# Substitutions in a minibinder against the flagellar secretion chaperone FliS

Target, FliS from Pseudomonadota: MFTPFHSRSANAYKVVGIETGIPQADPHTLVNMLFEGLLQQIGAARSALARGDIKAKCKHIVSAVRLLEEGLKGGLNHSAGGTLAQTLQDIYDFCEMRLTQANVRNDDRMLDEVRQVIEPIADAWKRIGGAVPVPERVM

Starting binder, 64 residues: MKKKYDPEKEKEFKELAELLLSGEAKNVSLEELSERAYEIFKEYGDVIYGPENKEYLKERAKKL

In silico complex, binder last:
Amino acid sequence: MFTPFHSRSANAYKVVGIETGIPQADPHTLVNMLFEGLLQQIGAARSALARGDIKAKCKHIVSAVRLLEEGLKGGLNHSAGGTLAQTLQDIYDFCEMRLTQANVRNDDRMLDEVRQVIEPIADAWKRIGGAVPVPERVM
Amino acid sequence: MKKKYDPEKEKEFKELAELLLSGEAKNVSLEELSERAYEIFKEYGDVIYGPENKEYLKERAKKL
């Protein structure tokens, strides 16, 4: 009797209340989604800047800053993570500052600098959770 | 104070962060950054982004 019935009967045939969020994702998956979203926004900002679409570039940078500030930084557990959490926060603060500077200056190199910092960290996070591809690359 | 950290790994990670903060991000080895982050996350990821913050993380991820 523990079928995962949410109250599907209420108005099931009318409104398929599609809350396709992330009902049971563990913290690793949630943080990975935040990293991936951040990298996607940075890439989209770079693409928009390259084509001269300043409005889209601003939108993507603002989204990236929000992902950093509200997602990755806001999700840090400082009371348990102590100095490690603070170290990550300092890195995220740096990235927010560089994104803001890149936005004002329309500077793709600053966007790339943020990607170069975030991507290795995001990849490291991804590696701890998954079926890590074994390094069996026979030469 | 549970299993806090390996002081050596934390120091190395912090030193990389200080290089970034000093404005010399391009002088930071990307491979070294990745390796240090992996070591920290593998051992302490559950502490840094642990279950105490799960509901907060869920709310933020829903906005993606």
């Amino acid at each position: 009797m523990f079928t995962p019935f949410h109250s599907r009967s209420a108005n099931a045939y009318k409104v398929v209340g599609i809350e396709t969020g992330i009902p049971q994702a563990d913290p690793h998956t949630l943080v990975n989604m935040l990293f991936e979203g951040l990298l996607q926004q940075i890439g989209a900002a770079r693409s928009a800047l390259a084509r001269g679409d300043i409005k889209a570039k601003c939108k993507h940078i603002v989204s990236a800053v929000r992902l950093l500030e509200e997602g990755l930084k806001g999700g840090l557990n400082h009371s348990a993570g102590g100095t490690l959490a603070q170290t990550l926060q300092d890195i995220y603060d740096f990235c927010e500052m560089r994104l803001t500077q890149a936005n004002v200056r329309n500077d793709d190199r600053m966007l790339d600098e943020v990607r170069q910092v975030i991507e290795p960290i995001a990849d490291a996070w991804k590696r701890i959770g998954g079926a890590v591809p074994v390094p069996e690359r026979v030469m | 104070m549970k299993k806090k950290y390996d002081p050596e790994k934390e120091k190395e990670f912090k030193e990389l962060a200080e290089l970034l903060l000093s404005g010399e991000a391009k002088n930071v080895s990307l491979e070294e950054l990745s390796e240090r982050a992996y070591e920290i996350f593998k051992e302490y990821g559950d502490v840094i982004y642990g279950p105490e913050n799960k509901e907060y993380l869920k709310e933020r991820a829903k906005k993606l």

The site is mostly helical. Binder helix 1 lies along target T83 to F94. Helix 2 crosses target P120 to I128 and ends near target N77, while the following loop, helix 3 and the tail meet target I22 to L34 and L67 to N77. All structures are computed models, and the binding outcomes are predicted from them, not measured. Each round tests one substitution against the incumbent, the best design so far.

## Helices 1 and 2 at the target surface

Round 1 changes A to D at position 37 in helix 2, where alanine only grazes target I121 and A124. Predicted binding after the substitution is far weaker, and A37 stays. Aspartate makes fuller contact with both residues, probably at the cost of burying a charge against a nonpolar surface.

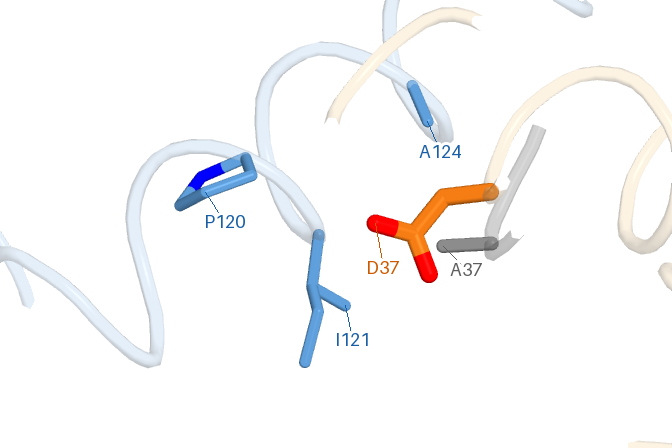
A to D at position 37, with the old side chain gray, the new one orange, and target P120, I121 and A124 blue. In every panel, a dashed line is a polar contact in that particular model; the text follows the consensus of the predictions, so the two can differ.

Round 2 changes L to I at position 21 in helix 1, where leucine rests against target D90 and F94. Relative to the incumbent, modelled affinity increases, and I21 is carried forward. Isoleucine meets the same residues, so the contacts do not explain the gain.

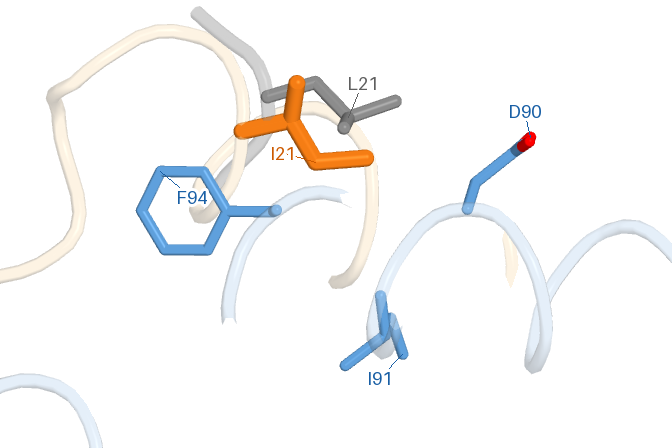
L to I at position 21, with target D90, I91 and F94.

## The end of helix 2 and the face of helix 3

Round 3 changes V to F at position 47, where valine touches target A80. The change does not appreciably alter predicted affinity, and V47 stays. Phenylalanine keeps that contact and adds a backbone hydrogen bond with target G81, while binder N53 hydrogen bonds to target N77. These additions bring no evident benefit.

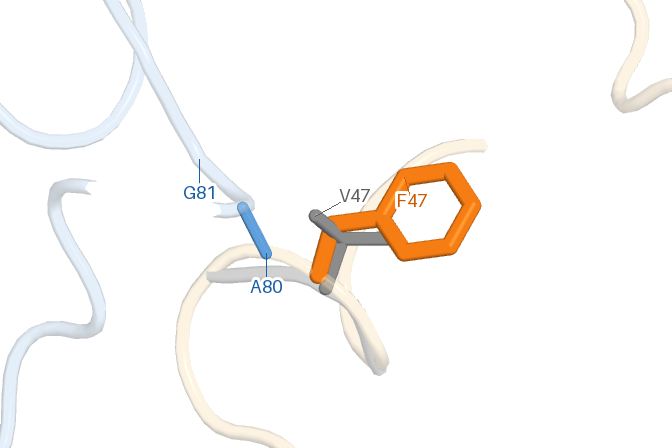
V to F at position 47, with target A80 and G81.

Round 4 changes R to I at position 60 in helix 3. Arginine lies against target E70 and G71 and forms a salt bridge with E70. With this substitution, binding is expected to be comparable, and R60 stays. Isoleucine still touches E70 but cannot pair with its charge, suggesting that the salt bridge is dispensable.

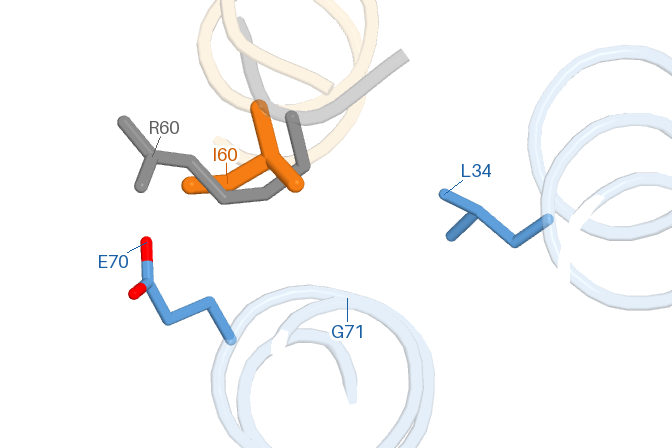
R to I at position 60, with target L34, E70 and G71.

Round 5 changes V to L at position 47, again opposite target A80. The variant is computed to be affinity-neutral and is not kept. Leucine touches A80 as valine and phenylalanine do, so this contact appears insensitive to the size of the nonpolar side chain.

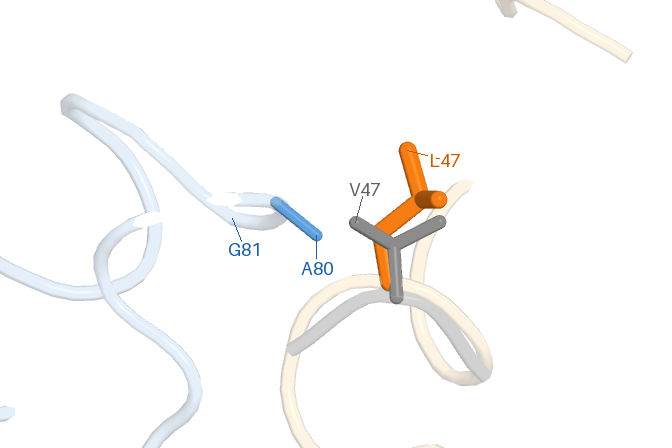
V to L at position 47, with target A80 and G81.

Round 6 changes I to L at position 48. Isoleucine contacts target L84 and L88 and shares a backbone hydrogen bond with target N77. Predicted binding afterward is about the same, and I48 stays. Leucine preserves these interactions and also reaches target L76 and A85. Either isomer seems to cover this hydrophobic patch adequately.

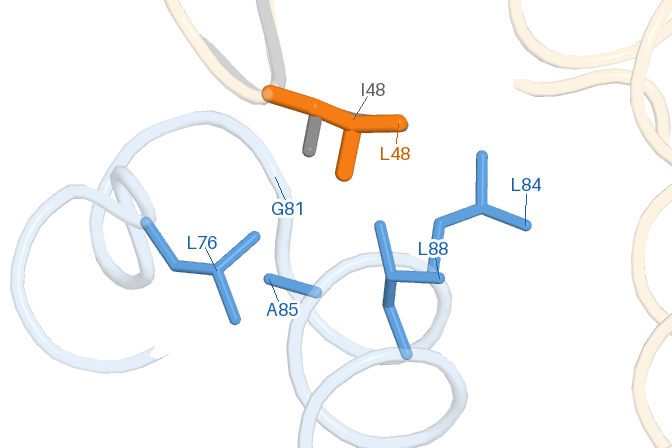
I to L at position 48, with target L76, G81, L84, A85 and L88.

## The middle of helix 2 and the start of helix 3

Round 7 changes A to L at position 37, where alanine makes marginal contact with target I121 and A124. Against the incumbent, predicted affinity increases, and L37 joins I21 in the design. Leucine settles against target P120 and I121, and binder I21 gains contact with target I91, although some contacts elsewhere lapse. Aspartate also reached this surface, so the benefit probably depends on filling the space with a nonpolar group.

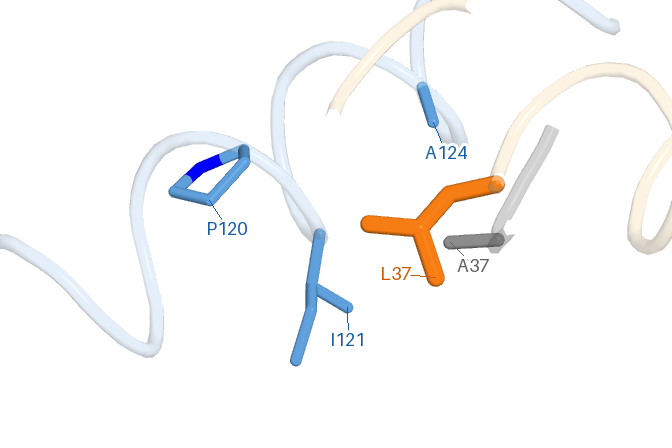
A to L at position 37, with target P120, I121 and A124.

Round 8 changes N to Q at position 53, where the incumbent's asparagine touches target N77. The change increases the binder's modelled affinity, and Q53 is carried forward. Glutamine contacts target G75 and N77 and hydrogen bonds to N77. Elsewhere, binder L64 regains contact with target L34, and binder R60 loses its salt bridge. Asparagine can also bond to N77, so the advantage may lie in the longer side chain's reach and fit.

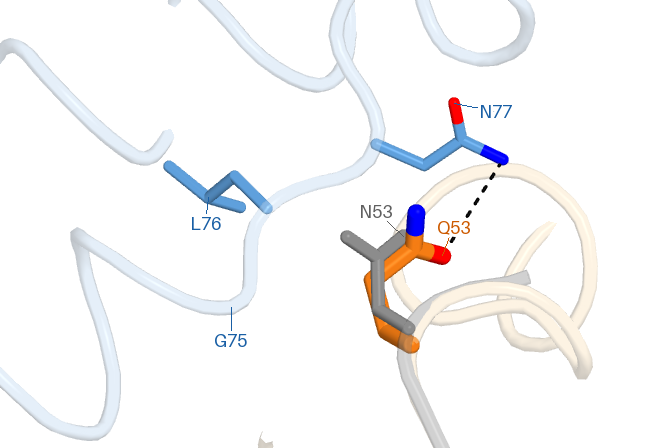
N to Q at position 53, with target G75, L76 and N77.

Round 9 changes F to W at position 41, where phenylalanine sits among target I121, A124, W125 and I128. With this substitution, binding is expected to be poorer, and F41 stays. Tryptophan retains those neighbors, reaches target L88 and hydrogen bonds to the backbone of I121. The contacts do not explain the loss, though the larger ring may fit awkwardly.

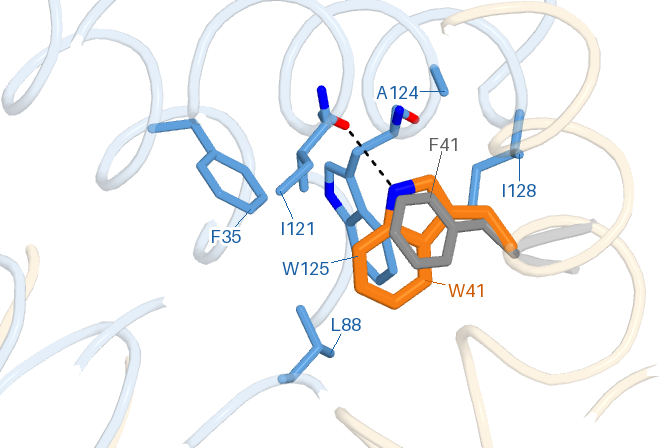
F to W at position 41, with target F35, L88, I121, A124, W125 and I128.

Round 10 changes Y to F at position 38, where tyrosine leans on target R127 and I128. The variant is predicted to be affinity-neutral, and Y38 stays. Phenylalanine makes the same contacts, which suggests that the hydroxyl contributes little here.

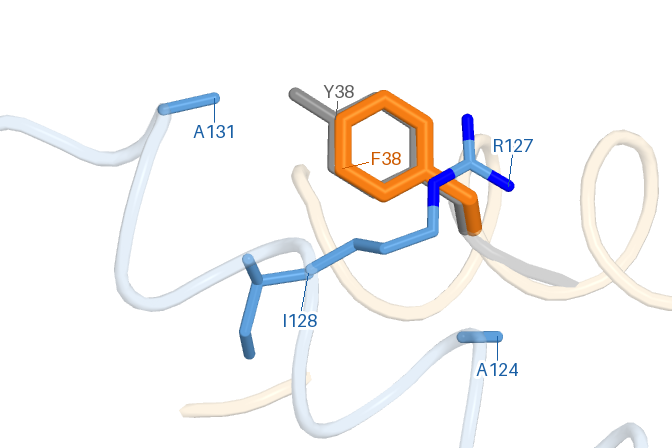
Y to F at position 38, with target A124, R127, I128 and A131.

## Helix 1, the loop and the tail

Round 11 changes K to N at position 14, where lysine only brushes target T83 and T87. Computed binding after the substitution is about the same, and K14 stays. Asparagine hydrogen bonds to T87, and binder Y5 bonds to the backbone of target G81 and G82. Such bonds may do little more than replace bonds to water.

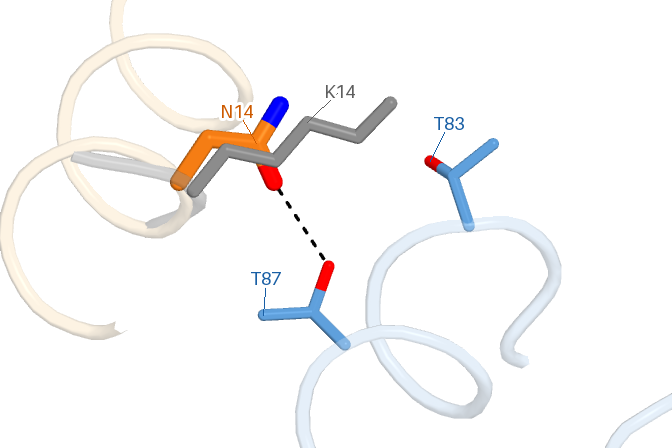
K to N at position 14, with target T83 and T87.

Round 12 changes Y to F at position 49, in the loop after helix 2. Tyrosine nestles among target V31, L72, G75, L76, L88 and W125, and hydrogen bonds to target Y92 and the backbone of L72. Relative to the incumbent, predicted affinity decreases sharply, and Y49 stays. Phenylalanine keeps most of the packing but loses the hydrogen bonds and the L72 contact. The hydroxyl probably matters here, unlike at position 38, because it satisfies polar groups within a largely nonpolar pocket.

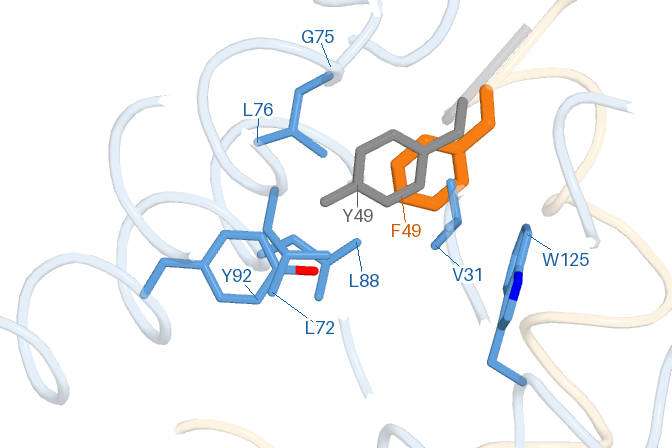
Y to F at position 49, with target V31, L72, G75, L76, L88, Y92 and W125.

Round 13 changes L to K at position 64, where the terminal leucine covers target M33, L34 and L67. The change greatly decreases modelled affinity, and L64 stays. Lysine finds no lasting contact with the target, and a restored salt bridge from binder R60 to target E70 does not compensate. The charged side chain likely prefers water to this hydrophobic patch.

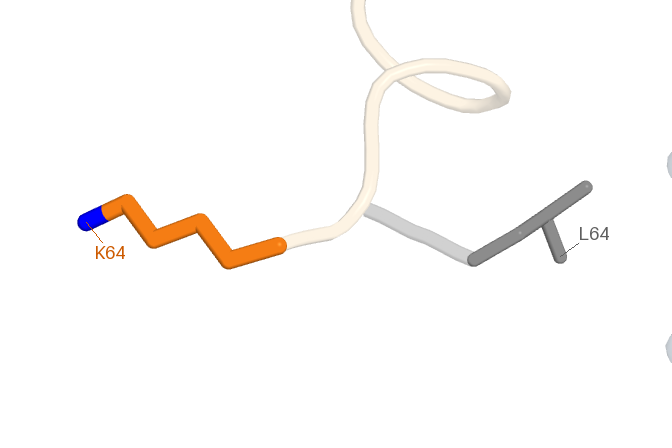
L to K at position 64, with the old binder overlaid on the new pose and no target residue near enough to draw.

## The surfaces around target W125 and I91

Round 14 changes G to M at position 45 in helix 2, where glycine lies just within reach of target W125. With this substitution, binding is expected to be poorer, and G45 stays. Methionine contacts target H28, W125 and I128, but its bulk may disturb a close approach that glycine permits.

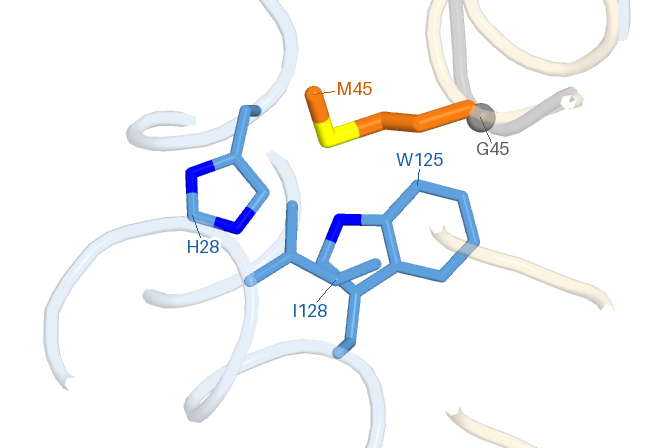
G to M at position 45, with target H28, W125 and I128.

Round 15 changes A to I at position 17 in helix 1, where alanine abuts target I91. The variant is predicted to be strongly affinity-reducing, and A17 stays. Isoleucine touches target T87 as well as I91, while the distant binder K54 loses contact with target P27. A branched side chain may crowd this spot and shift how the binder sits.

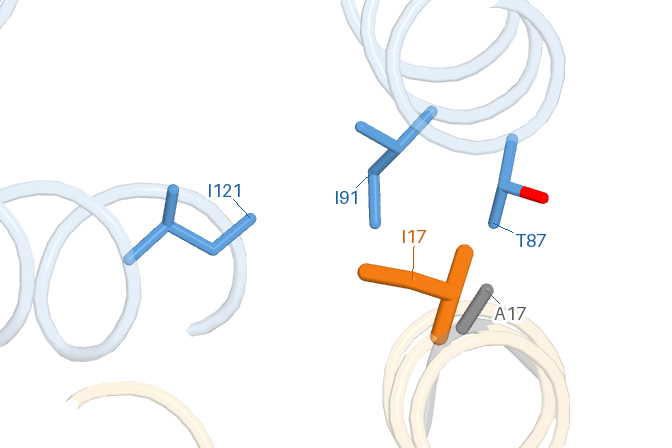
A to I at position 17, with target T87, I91 and I121.

Round 16 changes F to I at position 41, whose ring contacts target I121, A124, W125 and I128. Modelled binding afterward is weaker, and F41 stays. Isoleucine reaches only A124 and I128. Together with the tryptophan result, this suggests a pocket matched to phenylalanine in size and shape.

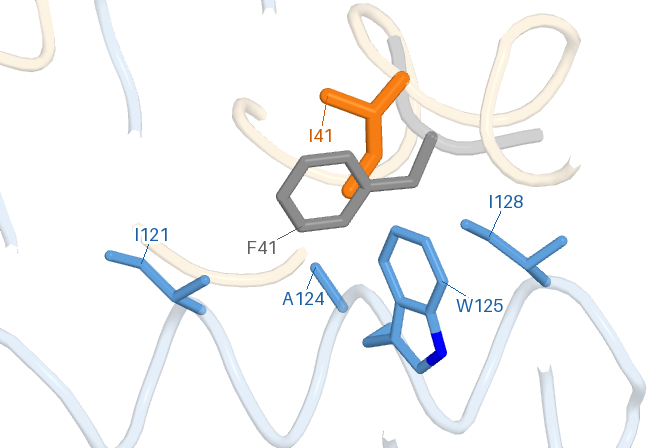
F to I at position 41, with target I121, A124, W125 and I128.

## Helix 3 and the binder's N-terminal region

Round 17 changes K to Q at position 54, where lysine rests on target P27. Relative to the incumbent, predicted affinity is maintained, and K54 stays. Glutamine keeps that contact and hydrogen bonds to the backbone of target A25. Binder L64 meanwhile trades target M33 and L34 for R66 and E70 while remaining on L67, so gains and losses may cancel.

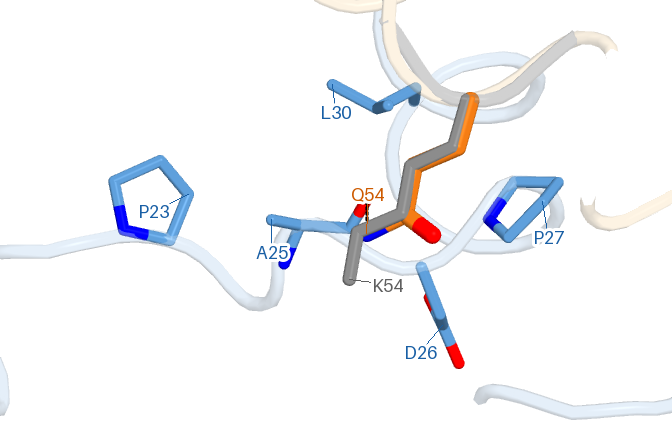
K to Q at position 54, with target P23, A25, D26, P27 and L30.

Round 18 changes Y to S at position 5 in the N-terminal loop, where tyrosine contacts target G81 and L84. The change leaves computed affinity essentially unaltered, and Y5 stays. Serine still touches L84, and binder E10 now does too, perhaps making up for the missing ring.

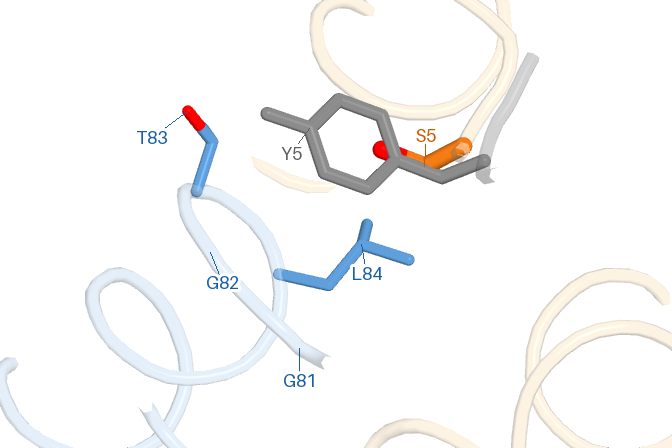
Y to S at position 5, with target G81, G82, T83 and L84.

Round 19 changes L to V at position 20 in helix 1, where leucine spans target V117 and I121. With this substitution, binding is expected to be much poorer, and L20 stays. Valine reaches only V117, and binder I21 exchanges its contact with target I91 for D90. The shorter side chain probably leaves a gap in the hydrophobic center of the interface.

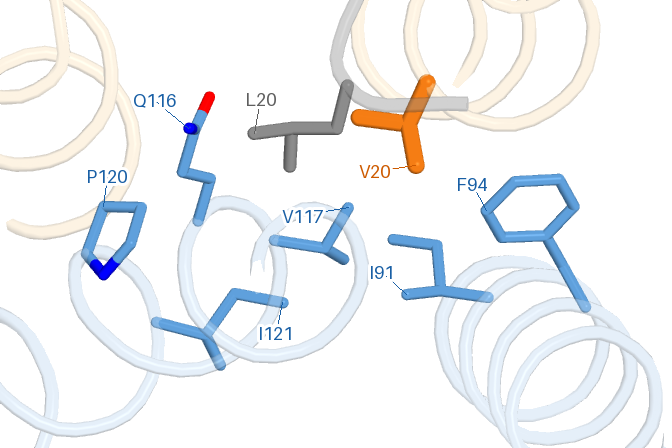
L to V at position 20, with target I91, F94, Q116, V117, P120 and I121.

## The whole interface

The highest-ranked design carries L to I at position 21, A to L at position 37 and N to Q at position 53. It is predicted to bind far better than the starting binder, and its interface is modelled with confidence.

Final binder: MKKKYDPEKEKEFKELAELLISGEAKNVSLEELSERLYEIFKEYGDVIYGPEQKEYLKERAKKL

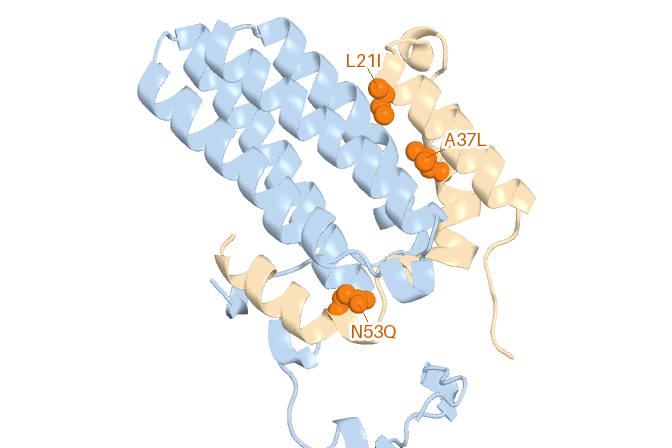
The final complex, with the target pale blue, the binder pale orange, and the side chains of binder I21, L37 and Q53 as orange spheres.

The predictions favor a closely fitted hydrophobic core around target I121, built from leucines at binder positions 20 and 37 and phenylalanine at 41. They also favor isoleucine at 21 against target I91 and F94, and leucine at 64 on the patch around target L67. The preferred polar groups are the tyrosine hydroxyl at 49, bonded to target Y92 and the L72 backbone, and glutamine at 53, beside target G75 and N77. Binder positions 5, 14, 38, 47, 48, 54 and 60 tolerate the substitutions tried, and extra contacts there bring no clear predicted gain.

The predictions disfavor charge against the nonpolar patches at binder positions 37 and 64, added bulk in place of A17 or G45, a shorter side chain at 20, a larger or smaller one at 41, and removal of the hydroxyl at 49.